# Fitting a minibinder to the edge of an OB-fold

An exposed β-strand poses a mixed chemical problem. Its backbone needs hydrogen-bond partners to replace the water a binder displaces, while the surrounding rings, hydroxyls and charges each need suitable neighbours. Our site is such a strand and its adjoining loops, on a Zn-ribbon domain-containing OB-fold protein from Rhodoferax sp.

Target sequence: MAINDLVKQIPVREKLLSAPLTPLSDVRLLGSKCSSCGEVSLGEVSSCQNCAGESLTTIPLSARGTLWTFTVIRNKPPGDFKGQVPMGEGLVELPDGIRVKSPLGGDVERYQIGMELKFVAYPLYVNDNGQEVIAFRFDPV

Starting minibinder, 74 residues: MEELPFFFYRFGGGVKVRAFLIEIDEKNVDYKLEITYPDSKEPHELYLTVPKEANEEQLRVAFIFIILFLSEFL

Structure prediction before any mutation:
């Protein structure tokens, strides 16, 4: 039996969200800060994306950021897309010194550059084992 | 508005993306993307909106999001 079959919630991607996932309001996006160059990478990583240094500290990233740019996709793309449209994708600038690509929630007609956003961890779907798969997005404040 | 695309991009495998400007309003710019597969004569049309106030870098990144998004479904 896989260890994941025993847990109630799992992250959509490992090393991206803080643990525990309960309560969801305490969950944070993780970054890795390089002690050599100060660069912050998304998630728990073993080497710095800027200098390849291996001395990194995992940090919780800010729950607040600003919308640096975005795109609204108005209709379904080709293939087996299962999400809803219209949908927003944005680059969220965090005070930690990183820009994070993220789905955007809320009303797509209100998005604008500079808009204040908040991090949200949420159940995306329930898998075949009955576990909630936890994803993240940024919503307008 | 001209028939020529505002933007052209070529994926591997011969998939082409052409972006055409549709409308500019107070806040946003709307584009139509025609996604053409090498074995098909009928392109898939995708409609998207980007912010009008974006500088060159912000606009380029907004289009990169579409390219990356599409690559997941090709």
């Amino acid at each position: 039996m896989a260890i994941n079959d025993l847990v109630k919630q799992i992250p959509v991607r490992e090393k991206l969200l803080s643990a525990p996932l309960t309560p969801l309001s305490d969950v944070r996006l993780l970054g890795s800060k390089c002690s050599s160059c100060g660069e912050v990478s998304l998630g728990e990583v073993s080497s710095c994306q800027n200098c390849a240094g291996e001395s990194l500290t995992t940090i919780p990233l800010s729950a607040r950021g600003t919308l640096w740019t975005f795109t609204v996709i108005r209709n379904k793309p080709p293939g087996d897309f299962k999400g809803q449209v219209p949908m927003g994708e944005g680059l969220v600038e965090l005070p930690d010194g990183i820009r994070v690509k993220s789905p955007l929630g809320g009303d797509v007609e209100r998005y604008q550059i500079g808009m204040e956003l908040k991090f949200v961890a949420y159940p995306l779907y329930v898998n075949d084992n009955g576990q909630e798969v936890i994803a993240f997005r940024f919503d307008p404040v | 508005m001209e028939e020529l695309p505002f933007f052209f991009y070529r994926f591997g495998g011969g998939v082409k993306v052409r972006a055409f400007l549709i409308e500019i309003d107070e806040k946003n710019v709307d584009y139509k993307l025609e996604i053409t597969y090498p074995d098909s004569k009928e392109p898939h049309e995708l409609y998207l909106t980007v912010p009008k106030e974006a500088n060159e870098e912000q606009l380029r990144v907004a289009f990169i999001f579409i390219i990356l998004f599409l690559s997941e479904f090709l």

Every structure and outcome here comes from a model's prediction, and none from an experiment.

The binder's fourth strand pairs with the target backbone at V72 and R74. Its helix lies across the target's sheet, reaching from W68 to the loop that holds P77 and F81. Each trial makes one or more substitutions in the running best, which is initially this starting binder.

## Trial 1: L46F+E57D

Does L46F+E57D reduce binding to the target?

Result: Yes, it reduces predicted binding.

In the binder's helix, E57 rests against target W68 and forms a salt bridge with R99. The shorter aspartate keeps the charge but loses the bridge and hardly reaches W68. On the pairing strand, F46 trades target N75 for P78, while binder I35 and Y37 lose P78. Either substitution could be responsible, and neither is kept.

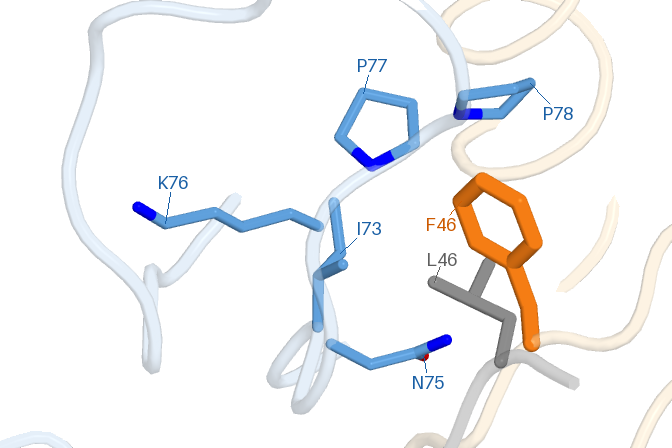
L46F, with the old side chain in gray, the new one in orange, and target I73, N75, K76, P77 and P78 in blue. These views use one predicted model apiece and draw its polar contacts as dashes; the text follows the consensus of the predictions, so the two can differ.

## Trial 2: L48V

How would you describe the impact of L48V on binding?

Result: Positive, according to the prediction.

Leucine at this pairing-strand position contacts target T71, whereas valine contacts I73. Valine's β-branched shape suits strands, and isoleucine offers it a fully nonpolar neighbour. Those advantages may outweigh the loss of packing between binder Y47 and target N75. L48V is carried forward.

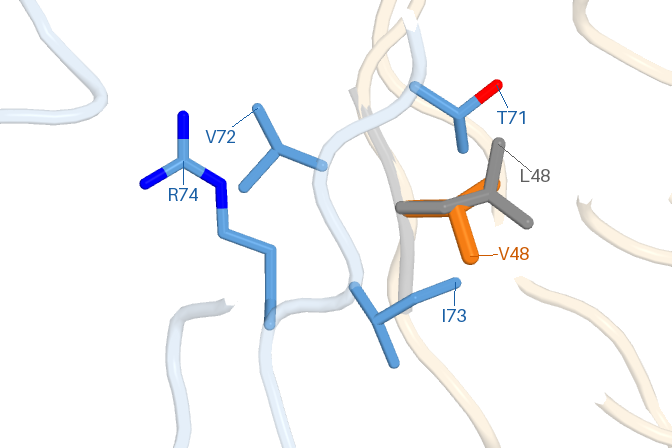
L48V beside target T71, V72, I73 and R74.

## Trial 3: Q58R

Is Q58R an upgrade?

Result: No, a predicted downgrade.

Q58, in the binder's helix, lies against target W68 and T69. It hydrogen-bonds to the W68 backbone, and its own backbone bonds to T69. Arginine preserves the W68 interactions and reaches target I113, but gives up T69. The longer, charged side chain seems a poorer fit, so Q58 stays.

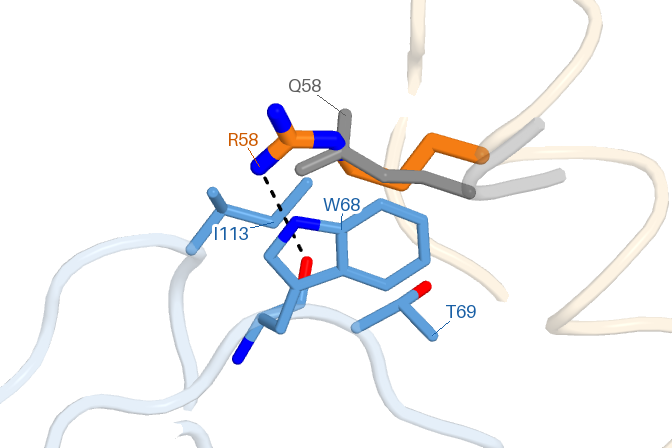
Q58R with target W68, T69 and I113.

## Trial 4: A54G+F69A

If the running best acquires A54G+F69A, which direction does binding move?

Result: Probably nowhere; the prediction stays about flat.

Binder loop position 54 only grazes target I113 with either residue. In the helix, F69 touches target I73, P77, F81 and M87, of which alanine retains only I73. New contacts elsewhere, including a hydrogen bond from binder N28 to the backbone of target Y111, may compensate, or the ring may matter less than it appears to. Neither substitution is adopted.

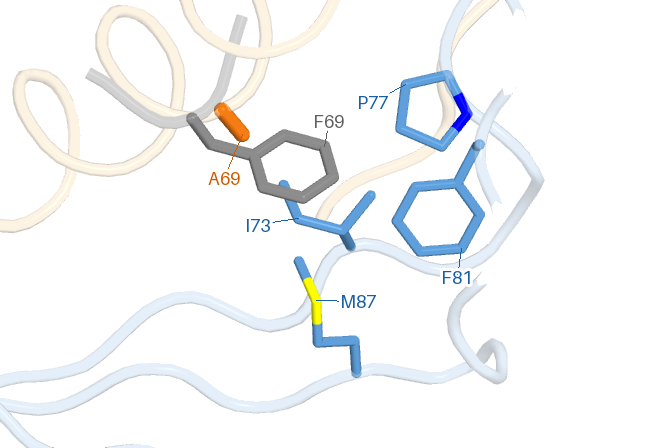
F69A facing target I73, P77, F81 and M87.

## Trial 5: H44M+L68A

Could you check whether H44M+L68A gives the target a stronger partner than the running best?

Result: No, a far weaker one is predicted.

On the pairing strand, H44 hydrogen-bonds to the backbone of target K76 and touches P77 and P78. Methionine lacks histidine's polar nitrogens and keeps only P77. Binder helix position 68 skims target K101 before and after. The whole binder also sits differently, so the damage cannot be traced to one contact or substitution. Both are discarded.

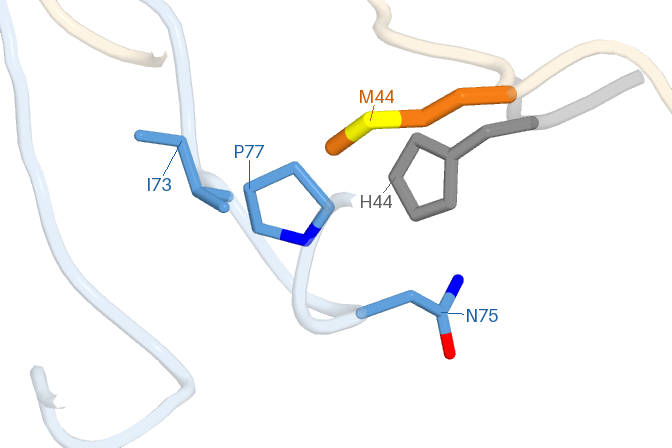
H44M near target I73, N75 and P77, with the old binder laid onto the new pose.

## Trial 6: F69W

Does F69W reduce binding to the target?

Result: No, predicted binding roughly holds.

Tryptophan covers the same nonpolar target residues as phenylalanine: I73, P77, F81 and M87. Its larger ring system finds no new partner. Together with trial 4, this suggests that the helix position tolerates very different sizes. The binder keeps F69.

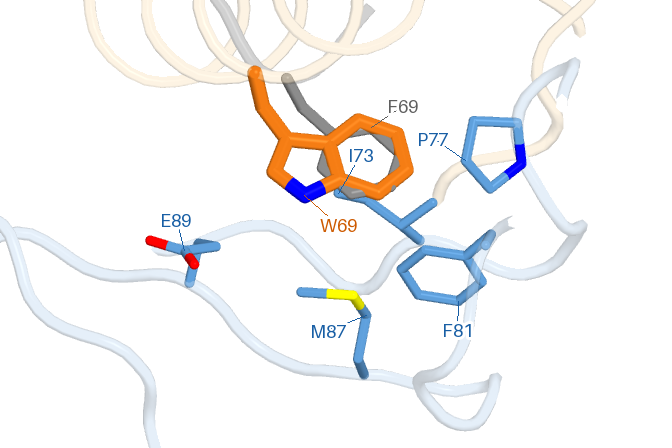
F69W among target I73, P77, F81, M87 and E89.

## Trial 7: Q58Y

How would you describe the impact of Q58Y on binding?

Result: Negative, as modelled.

Tyrosine still lies against target W68 and T69, but the hydrogen bonds to them disappear, and binder E57 loses its contact with W68. Arginine and tyrosine both forfeit the bond to T69, which suggests that glutamine's size and polar geometry help seat the helix. Q58 remains.

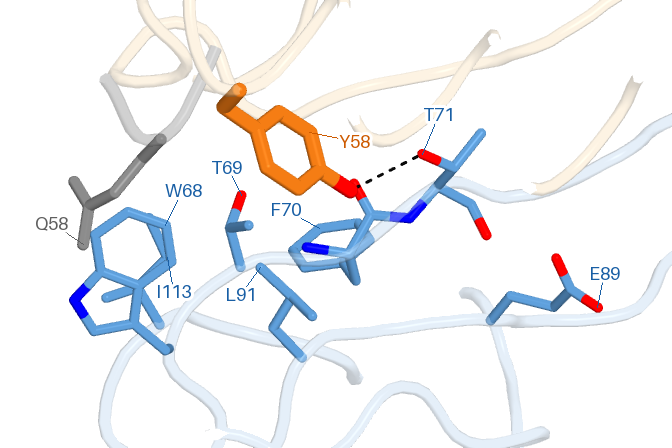
Q58Y near target W68, T69, F70 and I113.

## Trial 8: N28F

Is N28F an upgrade?

Result: Yes, a predicted upgrade.

N28, on the binder's third strand, scarcely reaches target F70. Phenylalanine settles against both F70 and E109 with no contact changes elsewhere. The likely benefit is added buried surface, since a ring can cover another aromatic ring as well as the carbon portion of a glutamate. N28F joins L48V in the running best.

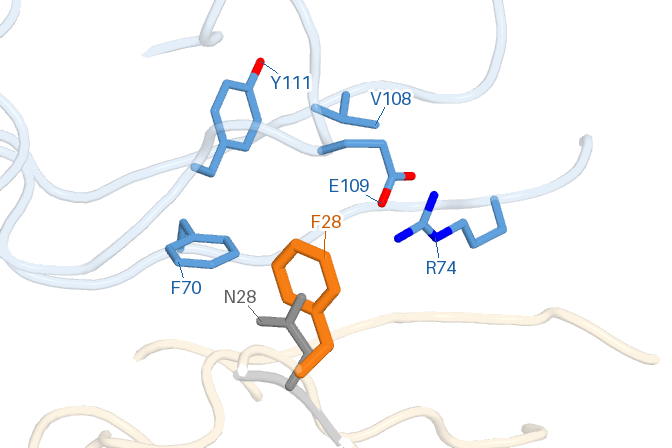
N28F beside target F70, V108, E109 and Y111.

## Trial 9: P51L

Suppose the running best acquires P51L: which way does binding move?

Result: Sharply downward, in the prediction.

Proline and leucine both contact target F70 and I113 from the end of the pairing strand, so local contacts do not explain the drop. Binder K27, however, loses its hydrogen bond to the backbone of target E109. Proline's constrained backbone may hold this region in shape. P51 is retained.

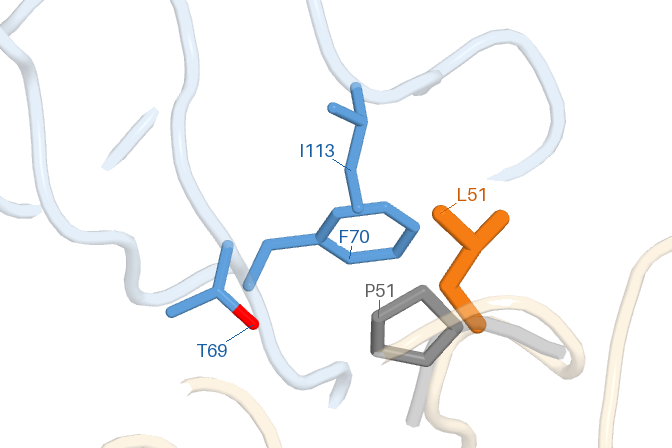
P51L with target T69, F70 and I113.

## Trial 10: V61L

Does V61L give the target a stronger partner than the running best?

Result: No, a weaker one is expected.

From the binder's helix, V61 fits against target W68 and T69. Leucine is larger, yet only brushes those residues and L91. Its shape apparently fits less snugly, and a restored salt bridge between binder E57 and target R99 does not rescue the design. V61 stays.

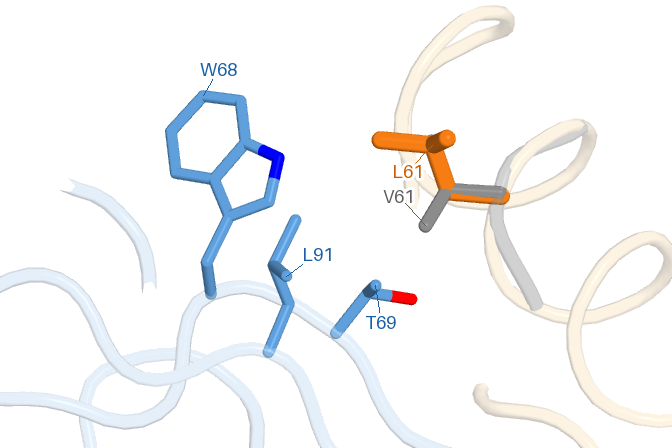
V61L facing target W68, T69 and L91.

## Trial 11: H44F

Does H44F reduce binding to the target?

Result: Yes, computed binding falls.

In the running best, H44 now touches only target P78. Phenylalanine touches both P77 and P78, and aromatic rings often sit well against proline. The contacts therefore leave this decline unexplained, a reminder that added contact need not improve a design. The binder keeps H44.

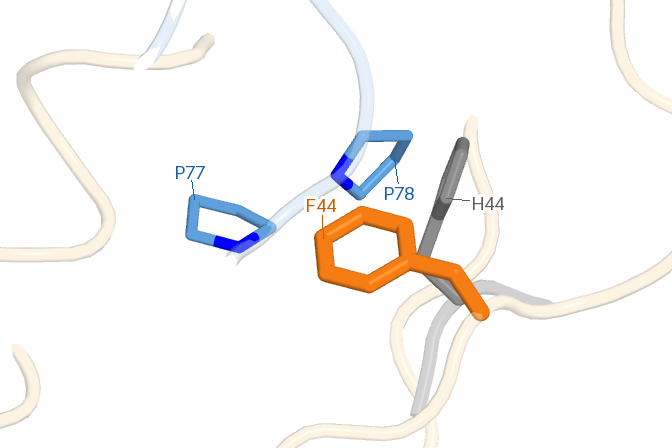
H44F next to target P77 and P78.

## Trial 12: L46R+F73N

How would you describe the impact of L46R+F73N on binding?

Result: Strongly negative, by prediction.

On the pairing strand, L46 contacts target I73, N75 and P77; arginine exchanges these for a hydrogen bond to the K76 backbone. Near the helix's end, F73 covers target P77 and F81, while asparagine keeps only P77. Both substitutions bring polar groups to a largely nonpolar patch, a plausible cost, although their shares cannot be separated. Neither is kept.

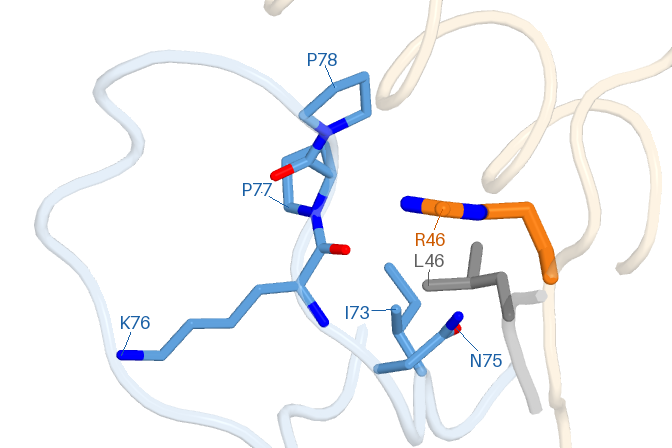
L46R alongside target I73, N75, K76, P77 and P78.

## Trial 13: F65L+I66T

Is F65L+I66T an upgrade?

Result: Yes, a computed upgrade.

Both positions lie in the binder's helix. L65 retains phenylalanine's contacts with target E89, G90 and K101 but releases L91. T66 replaces isoleucine's nonpolar contact with target T71 by a hydrogen bond, plausibly a better match for a hydroxyl-bearing residue. Binder V50 also gains target T71, and binder L68 gains target K101. The credit belongs to the pair, and both join the running best.

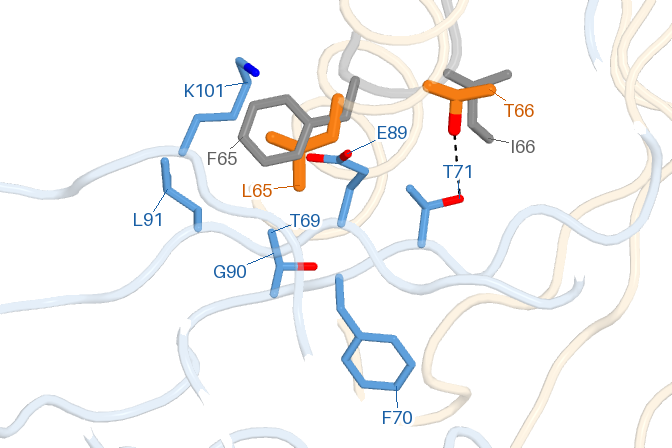
F65L+I66T over target T71, E89, G90, L91 and K101.

## Trial 14: L65T

If the running best acquires L65T, which direction does binding move?

Result: Downward, the model predicts.

Threonine still touches target E89 and K101 but loses G90. Because glycine has no side chain, the binder must supply the bulk to reach it, and threonine may be too short. It is also a poorer helix former than leucine. L65 stays.

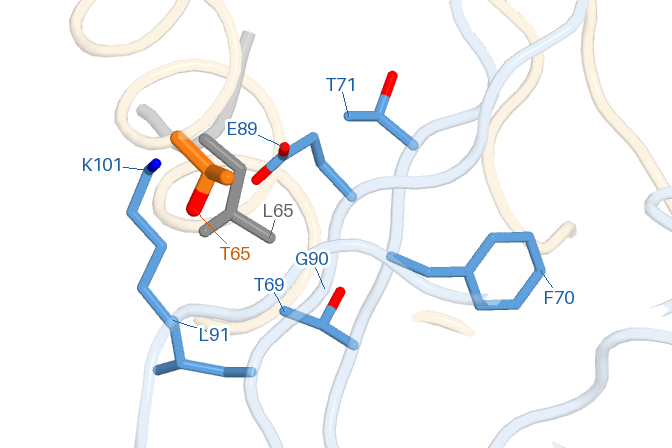
L65T near target E89, G90, L91 and K101.

## Trial 15: F28V+F73D

Could you check whether F28V+F73D gives the target a stronger partner?

Result: No, a weaker one in the model.

V28 loses target E109 and only grazes F70, while binder K27 loses its bond to the E109 backbone. D73 loses target P77 and leaves a charge just within reach of F81. Removing either aromatic ring could explain the decline, and both are retained.

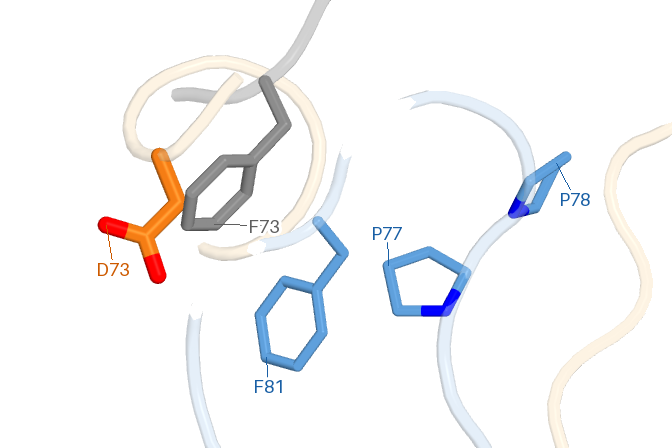
F73D beside target P77, P78 and F81.

## Trial 16: T49A

Does T49A reduce binding to the target?

Result: Yes, it reduces modelled binding.

Binder T49 pairs backbone to backbone with target V72 and also hydrogen-bonds to R74. Alanine preserves the pairing but has no hydroxyl for R74. A new salt bridge from binder D30 to target R74 is not enough to compensate. Threonine's hydroxyl, and perhaps its preference for strands, appear useful, so T49 remains.

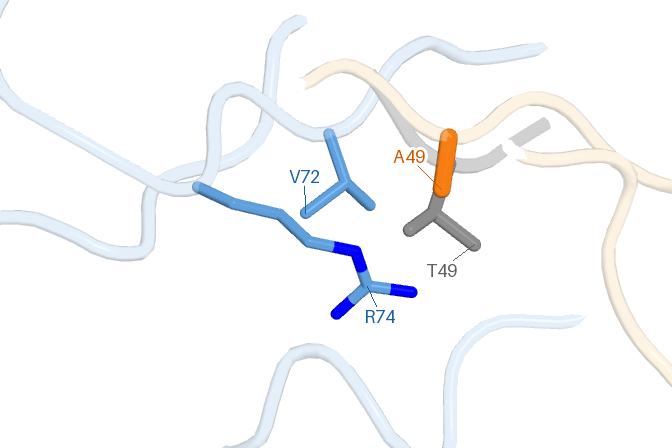
T49A opposite target V72 and R74.

## Trial 17: K27I

Is K27I an upgrade?

Result: No, a modelled downgrade.

From a binder loop, K27 hydrogen-bonds to the backbone of target E109. Isoleucine's side chain cannot donate that bond and makes only glancing contact. The missing bond is a likely cause, though packing also shifts elsewhere, with binder V61 losing target L91. K27 is kept.

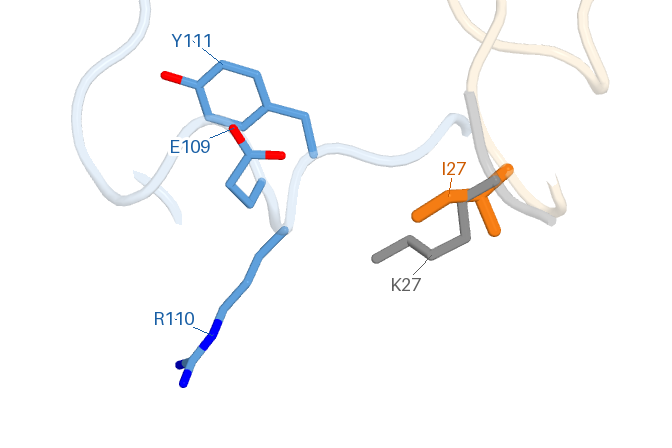
K27I with target E109, R110 and Y111.

## Trial 18: L65G

How would you describe the impact of L65G on binding?

Result: Negative, as computed.

Glycine abandons leucine's contacts with target E89 and G90 and hardly meets K101. It probably leaves a gap and makes the helix more flexible. As with threonine, a smaller residue seems unable to cover this stretch of sheet. L65 stays.

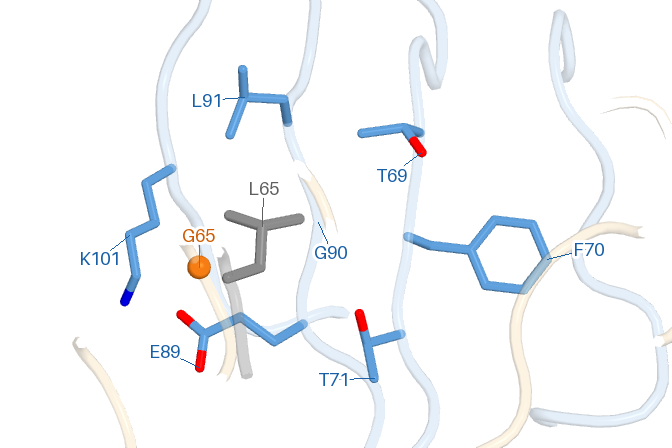
L65G above target E89, G90, L91 and K101.

## Trial 19: A54L+L65F

Suppose the running best acquires A54L+L65F: which way does binding move?

Result: Downward, according to the prediction.

L54 rests against target I113, which alanine only grazes. F65 regains target L91 while keeping E89, G90 and K101. These added contacts do not explain the decline. A preference for leucine at binder position 65 would agree with trial 13, but both comparisons include another substitution. The pair is not adopted.

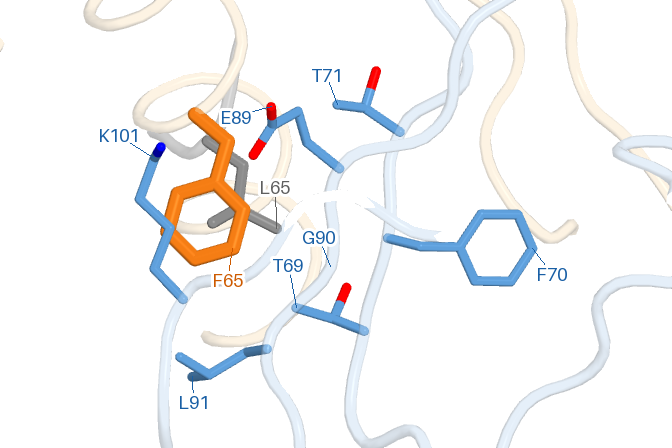
L65F against target E89, G90, L91 and K101.

## What this target wants from a binder

The overall best is the design from trial 13, carrying N28F+L48V+F65L+I66T. It is predicted to be far better than the start, and its interface is modelled with confidence.

Final sequence: MEELPFFFYRFGGGVKVRAFLIEIDEKFVDYKLEITYPDSKEPHELYVTVPKEANEEQLRVAFILTILFLSEFL

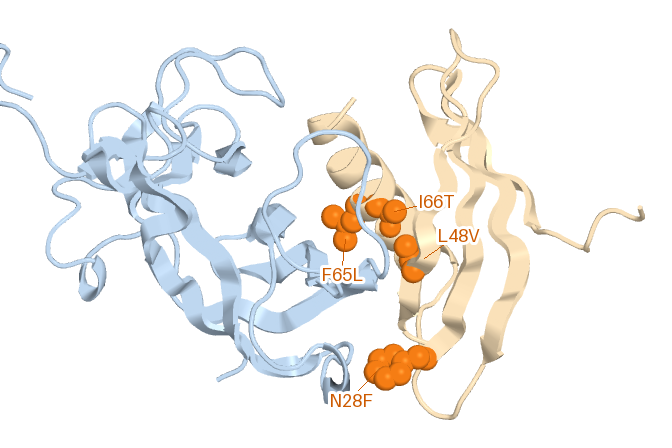
The whole final complex, with the target in pale blue, the binder in pale orange, and side chains that differ from the start as orange spheres.

The predictions favor a binder strand that hydrogen-bonds along target V72, R74 and N75. On that strand they favor a compact valine at 48 against target I73, a hydroxyl-bearing threonine at 49 for target R74, and proline at 51 beside target F70 and I113. Nearby, they favor an aromatic ring at binder position 28 over target F70, and lysine at 27 to reach the backbone of target E109.

Along the binder's helix, they favor glutamine at 58 for hydrogen bonding and valine at 61 for a close fit, both against target W68 and T69. Leucine at 65 and threonine at 66 do well as a pair, the first covering target E89, G90 and K101 and the second bonding to T71. Binder position 69 appears tolerant of size.

The predictions disfavor leucine at binder position 51, larger residues at 58 or 61, small ones at 65, and removal of the hydrogen-bonding groups at 27 or 49. They also disfavor nonpolar replacements for H44. On evidence from paired substitutions only, they favor keeping L46 and F73 over bringing polar or charged side chains to the target's P77 loop.